Client: The target is a Spy/CpxP family protein refolding chaperone from Geothrix: MKPLLWSTVVLALAALPLAAQPETSRGQRPGRIAQALNLSDAQRTSIRSIREKHRPDLLLKRDAARQAQVSLRAALRNAATPEAQLRALYDTASAARFGMMLARRAVRQEVQAVLTPEQREKAAELRGMARERMRERAG

The starting binder is a nanobody: QLQLVESGGGLVQAGGSLRLSCTASGSAFQMGWFRQGPGKEREFVAVIGIAVGNTHYVDSVKGRFTISRDNAKNTLYLQMNSLKSEDTAVYYCAAIDATDLAKSYWGKGTRVTVSS

Predicted structure:
Amino acid sequence: MKPLLWSTVVLALAALPLAAQPETSRGQRPGRIAQALNLSDAQRTSIRSIREKHRPDLLLKRDAARQAQVSLRAALRNAATPEAQLRALYDTASAARFGMMLARRAVRQEVQAVLTPEQREKAAELRGMARERMRERAG
Amino acid sequence: QLQLVESGGGLVQAGGSLRLSCTASGSAFQMGWFRQGPGKEREFVAVIGIAVGNTHYVDSVKGRFTISRDNAKNTLYLQMNSLKSEDTAVYYCAAIDATDLAKSYWGKGTRVTVSS
């Protein structure tokens, strides 16, 4: 029973770029973040261009992080796996996650440069509220 | 620095086949193919994990394209069968460096033109 975990994760990566904007990719409606920040049409075009420019790199790094994590989990379930191999797989998974984080940070920095100071402040407020809701649900 | 050199592009009639190759100058953790058609964004085509060998394809090429690798030669392949005019694009090889997974590298691309 080796389910399609890799296919599911890679499909999520392939759909990732705007999974939060299910039906608006056809130019019908702006995304939820765009609505919350009252982005202008020029800002929306710039942000779309930034995301599309970075999308290939994000997809590649996200799949790398997923693959490294799958390998580590499989090795942990195998009682015969030497500890040195577990350490190497852990270090690989950590490095792959860091690569993905840097790629996302680069996109965020470019998007921030498109926003007005007021929009940046509102975006930070919205992120803080979302993080608090997640923390409250976890515990 | 990892260098990637693609080859195998060219002009082919619809229904035909091509095999693309990408040779890496060193070890990669993961390799893949992307393409950019005329007036379009660069899009994902296929990826293969080097250690596990798992593959993934965009739906539009499933059953027609096969990604594979020769680890001894550090070479990635894309076998493209039943080519359609919409497959016309510059095909780019991409890799994640085996020693620094924060680094990705891209080839300069190889052009594939599918004529009617």

Where do they meet?

Consultant: Mainly on a helical surface of the target, from Glu52 to Ala68 and Thr92 to Ala96, with further contacts near its N-terminus. All structures and binding effects here are computed, not measured. Numbering is sequential along each chain, with no antibody scheme. Swaps are always in the binder, and each variant is built on and compared with the best design so far, the reference.

Client: What does Phe29→Ile/Val52→Pro/Leu101→Ile do?

Consultant: It ranks far worse. In the reference, binder Phe29 lies against target Ala64, Ala68 and Thr92, Val52 against target Trp6, and Leu101 against target Thr92, Ala95 and Ala96. Reshaping these side chains may spoil the fit, but the variant has no reliable pose to inspect.

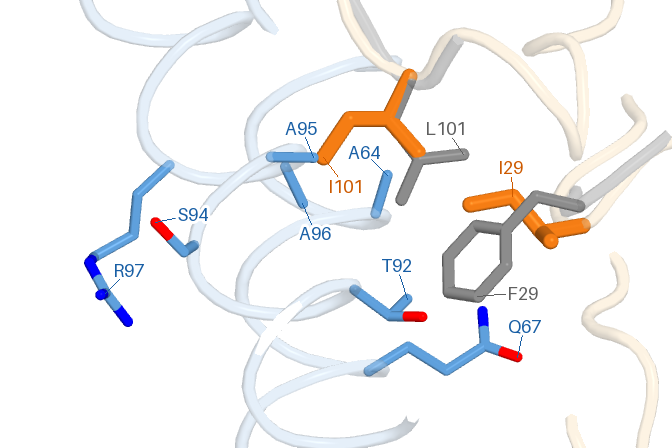
Phe29→Ile and Leu101→Ile overlaid on the reference pose, with old side chains gray, new ones orange, and target residues, including Ala64, Thr92 and Ala96, blue. Dashes in these pictures mark polar contacts in a single prediction; the text follows the consensus of the predictions, so the two can differ.

Client: And His56→Tyr alone?

Consultant: That is a far poorer predicted binder. Binder His56 rests on target Val10 and Leu11. The larger tyrosine may not fit, though the resulting complex is too uncertain to tell.

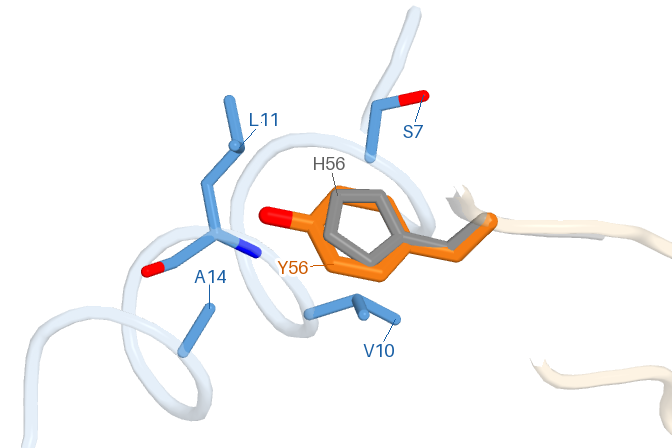
His56→Tyr overlaid on the reference pose, near target Val10 and Leu11.

Client: What about Gln30→Tyr/Ala102→His/Ser104→Tyr?

Consultant: It is predicted to bind much worse. In the reference, binder Gln30 hydrogen-bonds to target Asp63, Ser104 to target Asp57, and the Ala102 backbone to target Lys61. Three rings could crowd these polar contacts, but no dependable pose confirms it.

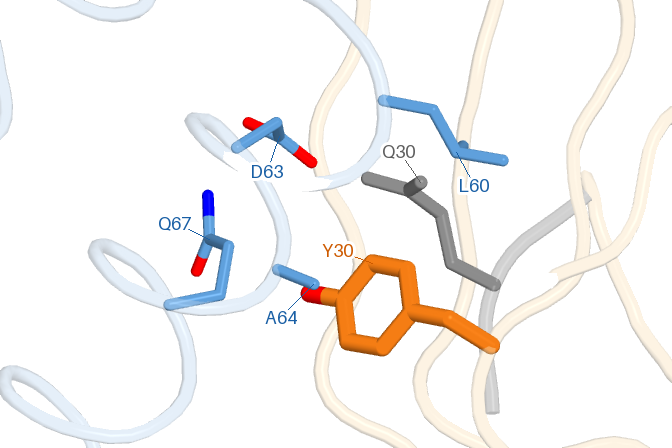
Gln30→Tyr beside target Leu60, Asp63, Ala64 and Gln67.

Client: How does Phe29→Met fare?

Consultant: It ranks worse, and its placement is uncertain. As the only swap, it suggests that a rigid ring covers the small side chains of target Ala64, Ala68 and Thr92 better than a flexible chain does.

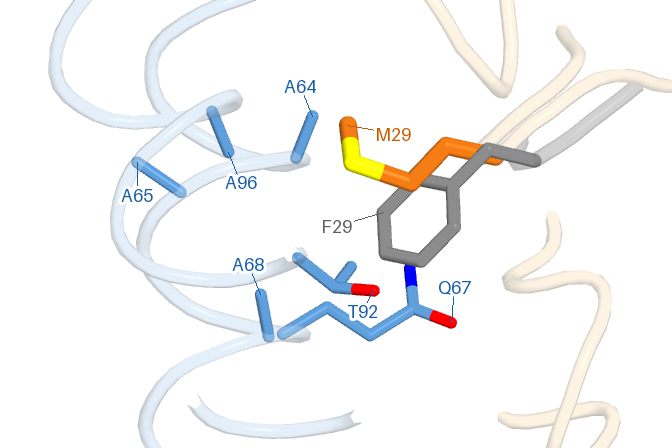
Phe29→Met overlaid on the reference pose, near target Ala64, Ala68 and Thr92.

Client: And Ala51→Arg/Asn54→Phe/Leu101→Ile?

Consultant: Together they are predicted to weaken binding. Binder Ala51 has no steady partner, Asn54 leans on target Trp6, and Leu101 covers the patch around target Ala95. Isoleucine branches nearer the backbone and may suit that patch less, but without a trustworthy pose the cause stays open.

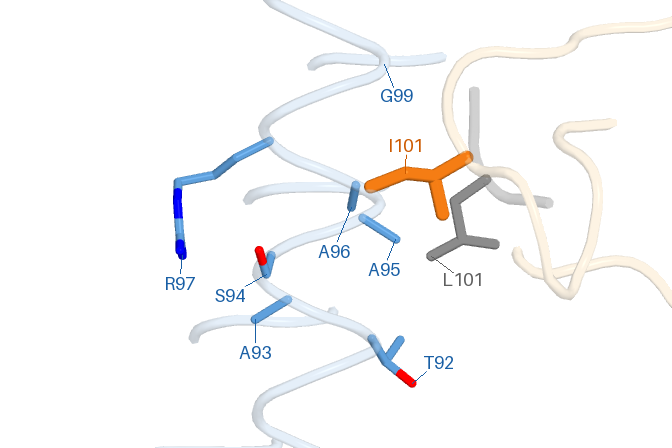
Leu101→Ile overlaid on the reference pose, near target Thr92, Ala95 and Ala96.

Client: What happens with Gln30→Ile/Ile50→Val/Thr55→Val?

Consultant: This variant ranks better and becomes the reference. Binder residue 30 gives up its hydrogen bond to target Asp63, still touches target Asp63 and Ala64, and now reaches target Leu60. Nonpolar contact with leucine plausibly outweighs a bond for which water competes. Positions 50 and 55 have no steady target contact before or after, although their swaps may contribute.

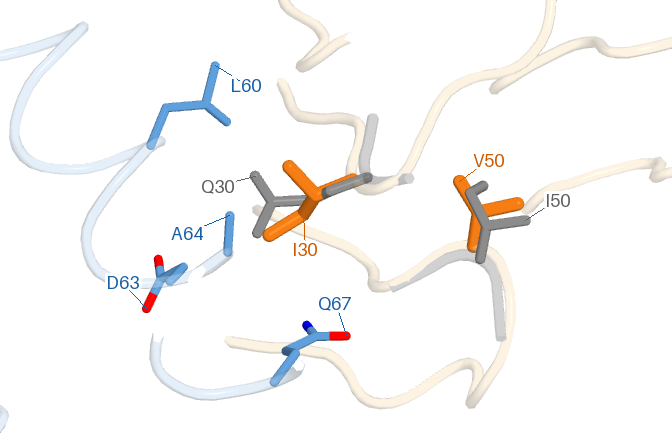
Gln30→Ile and Ile50→Val, with target Leu60, Asp63, Ala64 and Gln67.

Client: And Ala102→Tyr?

Consultant: It is predicted to strengthen binding and is carried forward. The backbone bond to target Lys61 stays, while the ring meets target Ala95, Phe98 and Leu102, probably burying nonpolar surface beyond alanine's reach. Elsewhere, the binder's Asn54 backbone gains a hydrogen bond to target Gln67.

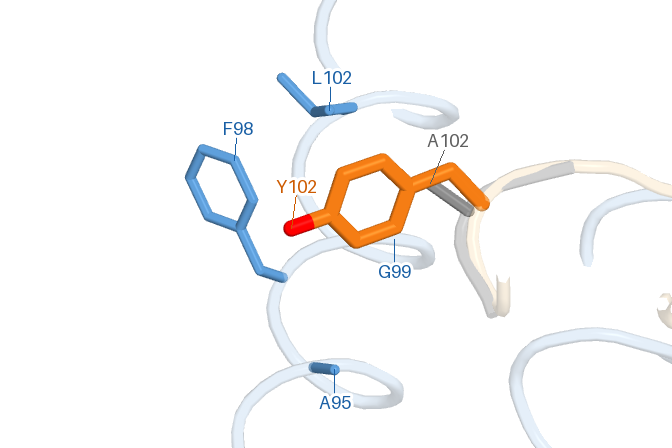
Ala102→Tyr beside target Ala95, Phe98 and Leu102.

Client: How about Ile30→Val/Ile48→Val/Leu101→Phe?

Consultant: That is a poorer predicted binder. The shorter Val30 keeps target Ala64 but loses target Leu60 and Asp63. Binder Phe101 has the same partners as leucine, binder Tyr102 loses target Ala95, and binder residue 48 only grazes target Gln67 either way. The lost packing is a likely cause.

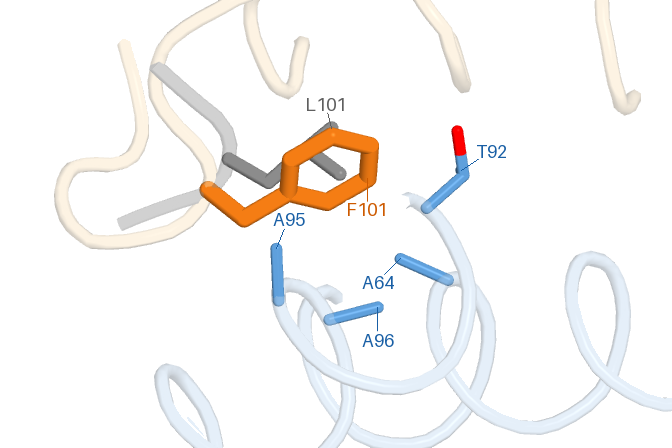
Leu101→Phe beside target Thr92, Ala95 and Ala96.

Client: What does Val52→Asn/Thr99→Ser/Tyr102→Ala do?

Consultant: It is predicted to bind better, making it the new reference. Binder Val52, by now just brushing target Ser71, becomes an asparagine that hydrogen-bonds to target Gln67. Binder Ala102 keeps the backbone bond but gives up the ring's contacts, and binder residue 99 has no steady partner. The new bond may more than repay the lost packing, though no swap is isolated here.

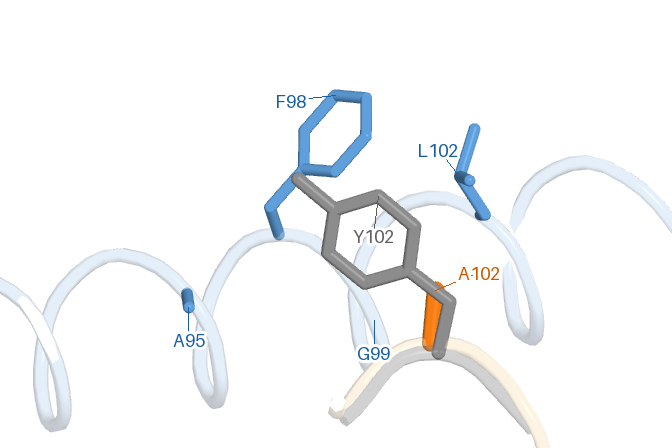
Tyr102→Ala beside target Ala95, Phe98 and Leu102.

Client: And Phe29→Met/Ile30→Val/Ala102→Tyr?

Consultant: The combination ranks far worse. Binder Met29 keeps phenylalanine's partners and Tyr102 reaches target Ala95 and Phe98, but Val30 loses target Leu60, Asp63 and Gln67. Since tyrosine alone helps earlier and methionine alone hurts, positions 29 and 30 are the likelier causes.

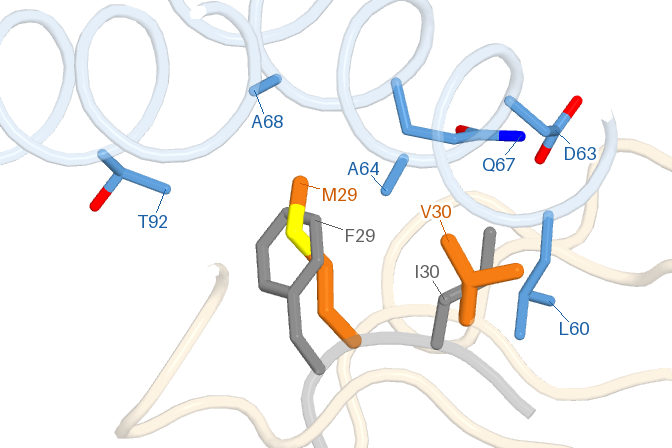
Phe29→Met and Ile30→Val, with target Leu60, Ala64, Ala68 and Thr92.

Client: What about Ile30→Tyr/Val47→His/Ala94→Met?

Consultant: It is predicted to weaken binding greatly, and no clear pose emerges. Binder Ile30 and Val47 both touch target Asp63, while binder Ala94 skims target Leu60. Enlarging all three may overfill the space against this helix.

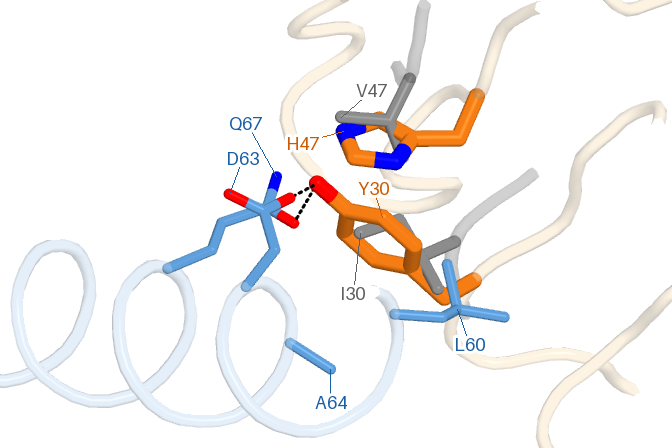
Ile30→Tyr and Val47→His, with target Leu60, Asp63 and Gln67.

Client: And Phe29→Gly/Val47→Leu/Ser104→Arg?

Consultant: This is a much poorer predicted binder, with no settled placement. Glycine removes the ring covering target Ala64 and Ala68, and leucine adds bulk by target Asp63. Arginine could in principle pair with target Asp57, but may be too long to replace serine there.

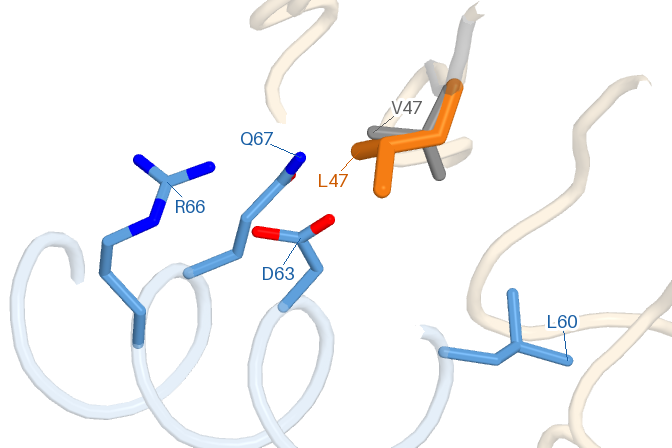
Val47→Leu overlaid on the reference pose, near target Leu60, Asp63 and Arg66.

Client: How does Ala95→Phe fare alone?

Consultant: It ranks worse. Either binder side chain hardly reaches target Leu60, and binder Trp106 even gains contact with target Asp57. The contacts do not explain this result.

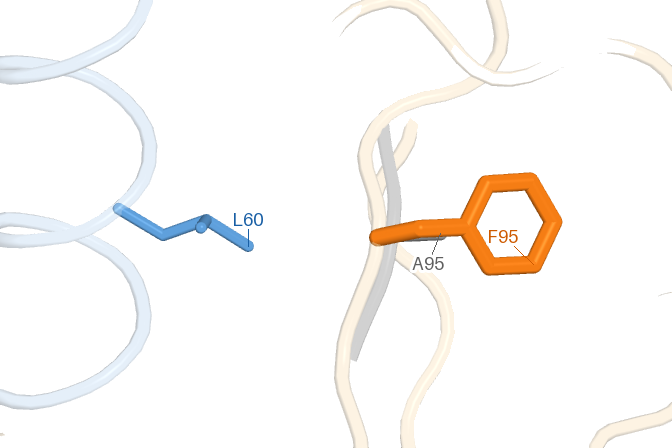
Ala95→Phe near target Leu60.

Client: What happens with Asn52→Ser/Ala95→Arg/Leu101→Asp?

Consultant: The variant is predicted to bind far worse and cannot be placed reliably. Serine may fall short of target Gln67, and arginine adds bulk and charge where phenylalanine already fares poorly. Aspartate would put a charge against target Ala95 and Ala96, whose methyl groups cannot compensate for its lost water.

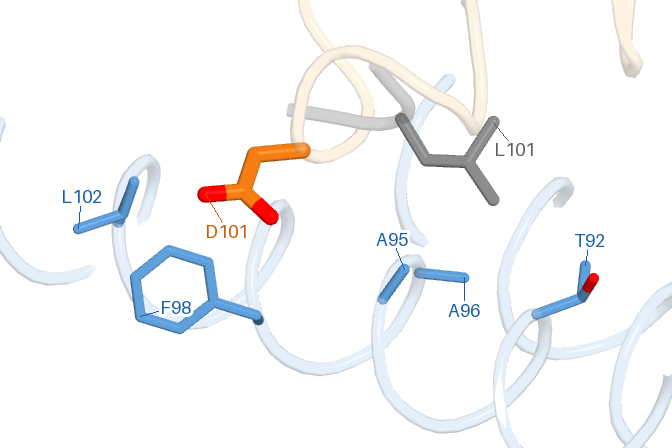
Leu101→Asp overlaid on the reference pose, near target Thr92, Ala95 and Ala96.

Client: And Ala28→Thr/Gly49→Ala/His56→Tyr?

Consultant: That ranks far worse. The backbones of binder residues 49 and 54 both lose their hydrogen bonds to target Gln67, perhaps because alanine disturbs a shape that glycine allows. Binder Tyr56 loses histidine's slight contact with target Asp63, and that swap also hurts alone. Binder residue 28 has no steady contact either way.

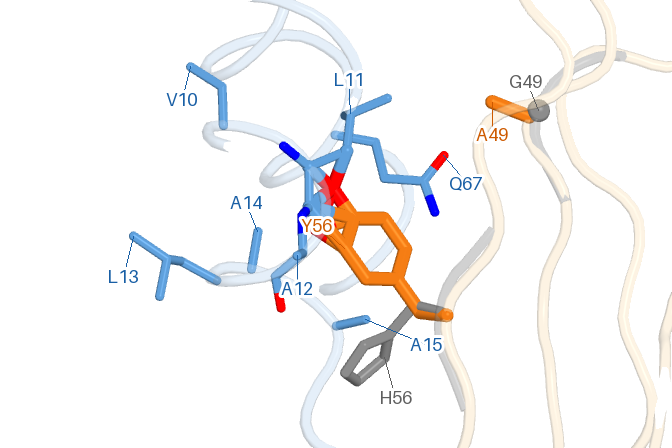
His56→Tyr and Gly49→Ala, with the reference binder overlaid on the variant's pose and target Val10, Leu11 and Gln67 drawn.

Client: How about His56→Trp/Ala95→Val/Ala102→Tyr?

Consultant: These swaps are predicted to weaken binding. Binder Tyr102 gains target Ala95, Phe98 and Gly99, and Val95, like alanine, scarcely meets target Leu60. But binder Trp56 finds no steady partner, and Gly49 loses its bond to target Gln67, which may outweigh the added packing.

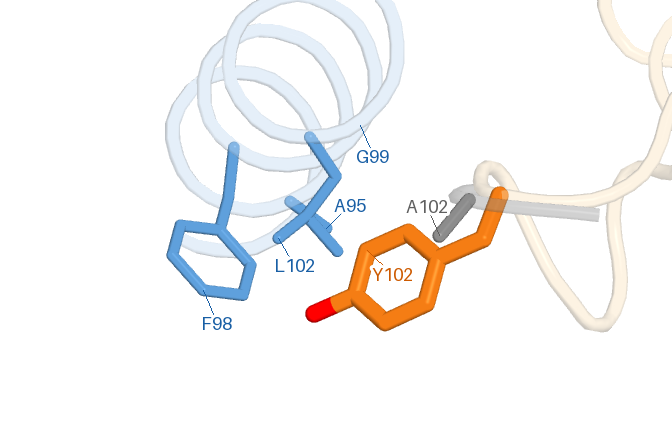
Ala102→Tyr beside target Ala95, Phe98 and Gly99.

Client: And Asn52→Leu/Asn54→His/Ser104→Tyr?

Consultant: It is a far poorer predicted binder, with an unresolved pose. Leucine cannot make asparagine's side-chain bond to target Gln67, histidine might shift the backbone that bonds to the same residue, and tyrosine may be too large beside target Asp57.

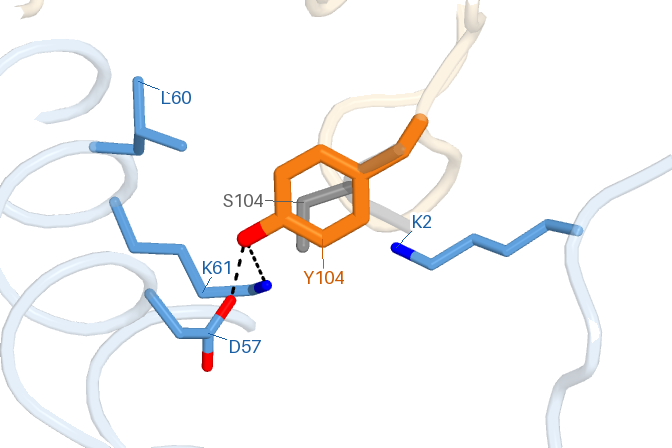
Ser104→Tyr beside target Asp57, Leu60 and Lys61.

Client: Which design ranks best overall?

Consultant: The one carrying Gln30→Ile/Ile50→Val/Val52→Asn/Thr55→Val/Thr99→Ser. It ranks far better than the start, and its predicted interface is moderately confident. Its sequence is: QLQLVESGGGLVQAGGSLRLSCTASGSAFIMGWFRQGPGKEREFVAVIGVANGNVHYVDSVKGRFTISRDNAKNTLYLQMNSLKSEDTAVYYCAAIDASDLAKSYWGKGTRVTVSS

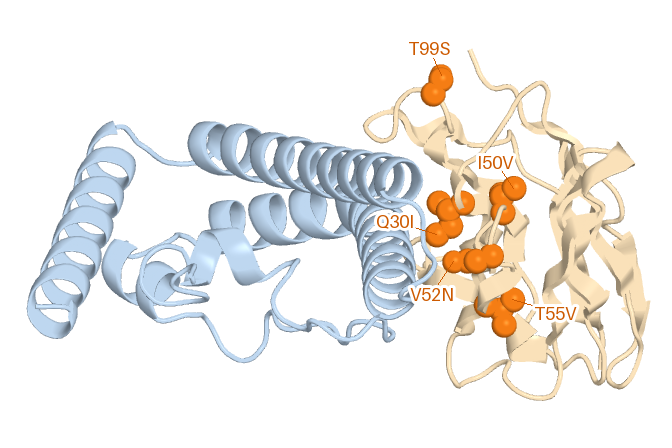
The whole final complex, with the target pale blue, the binder pale orange and side chains that differ from the start as orange spheres.

Client: So what does this target want from a binder?

Consultant: The predictions favor well-fitted nonpolar side chains on its helices: an aromatic Phe29 over target Ala64, Ala68 and Thr92, Ile30 reaching target Leu60, and Leu101 on target Ala95 and Ala96. Binder Phe34, Ile96 and Trp106 add packing around target Pro56 and Leu60. Tyrosine at binder position 102 helps in one setting, but the best design does without it.

They also favor hydrogen bonds to target Gln67 from the binder's Asn52 and the backbones of Gly49 and Asn54, to target Asp57 from a small Ser104, and to target Lys61 from the Ala102 backbone.

Single swaps argue against methionine at binder position 29, tyrosine at 56 and phenylalanine at 95. Combined swaps argue, less directly, against valine or tyrosine at 30, added bulk at 47, 49 or 104, and a charge at 101.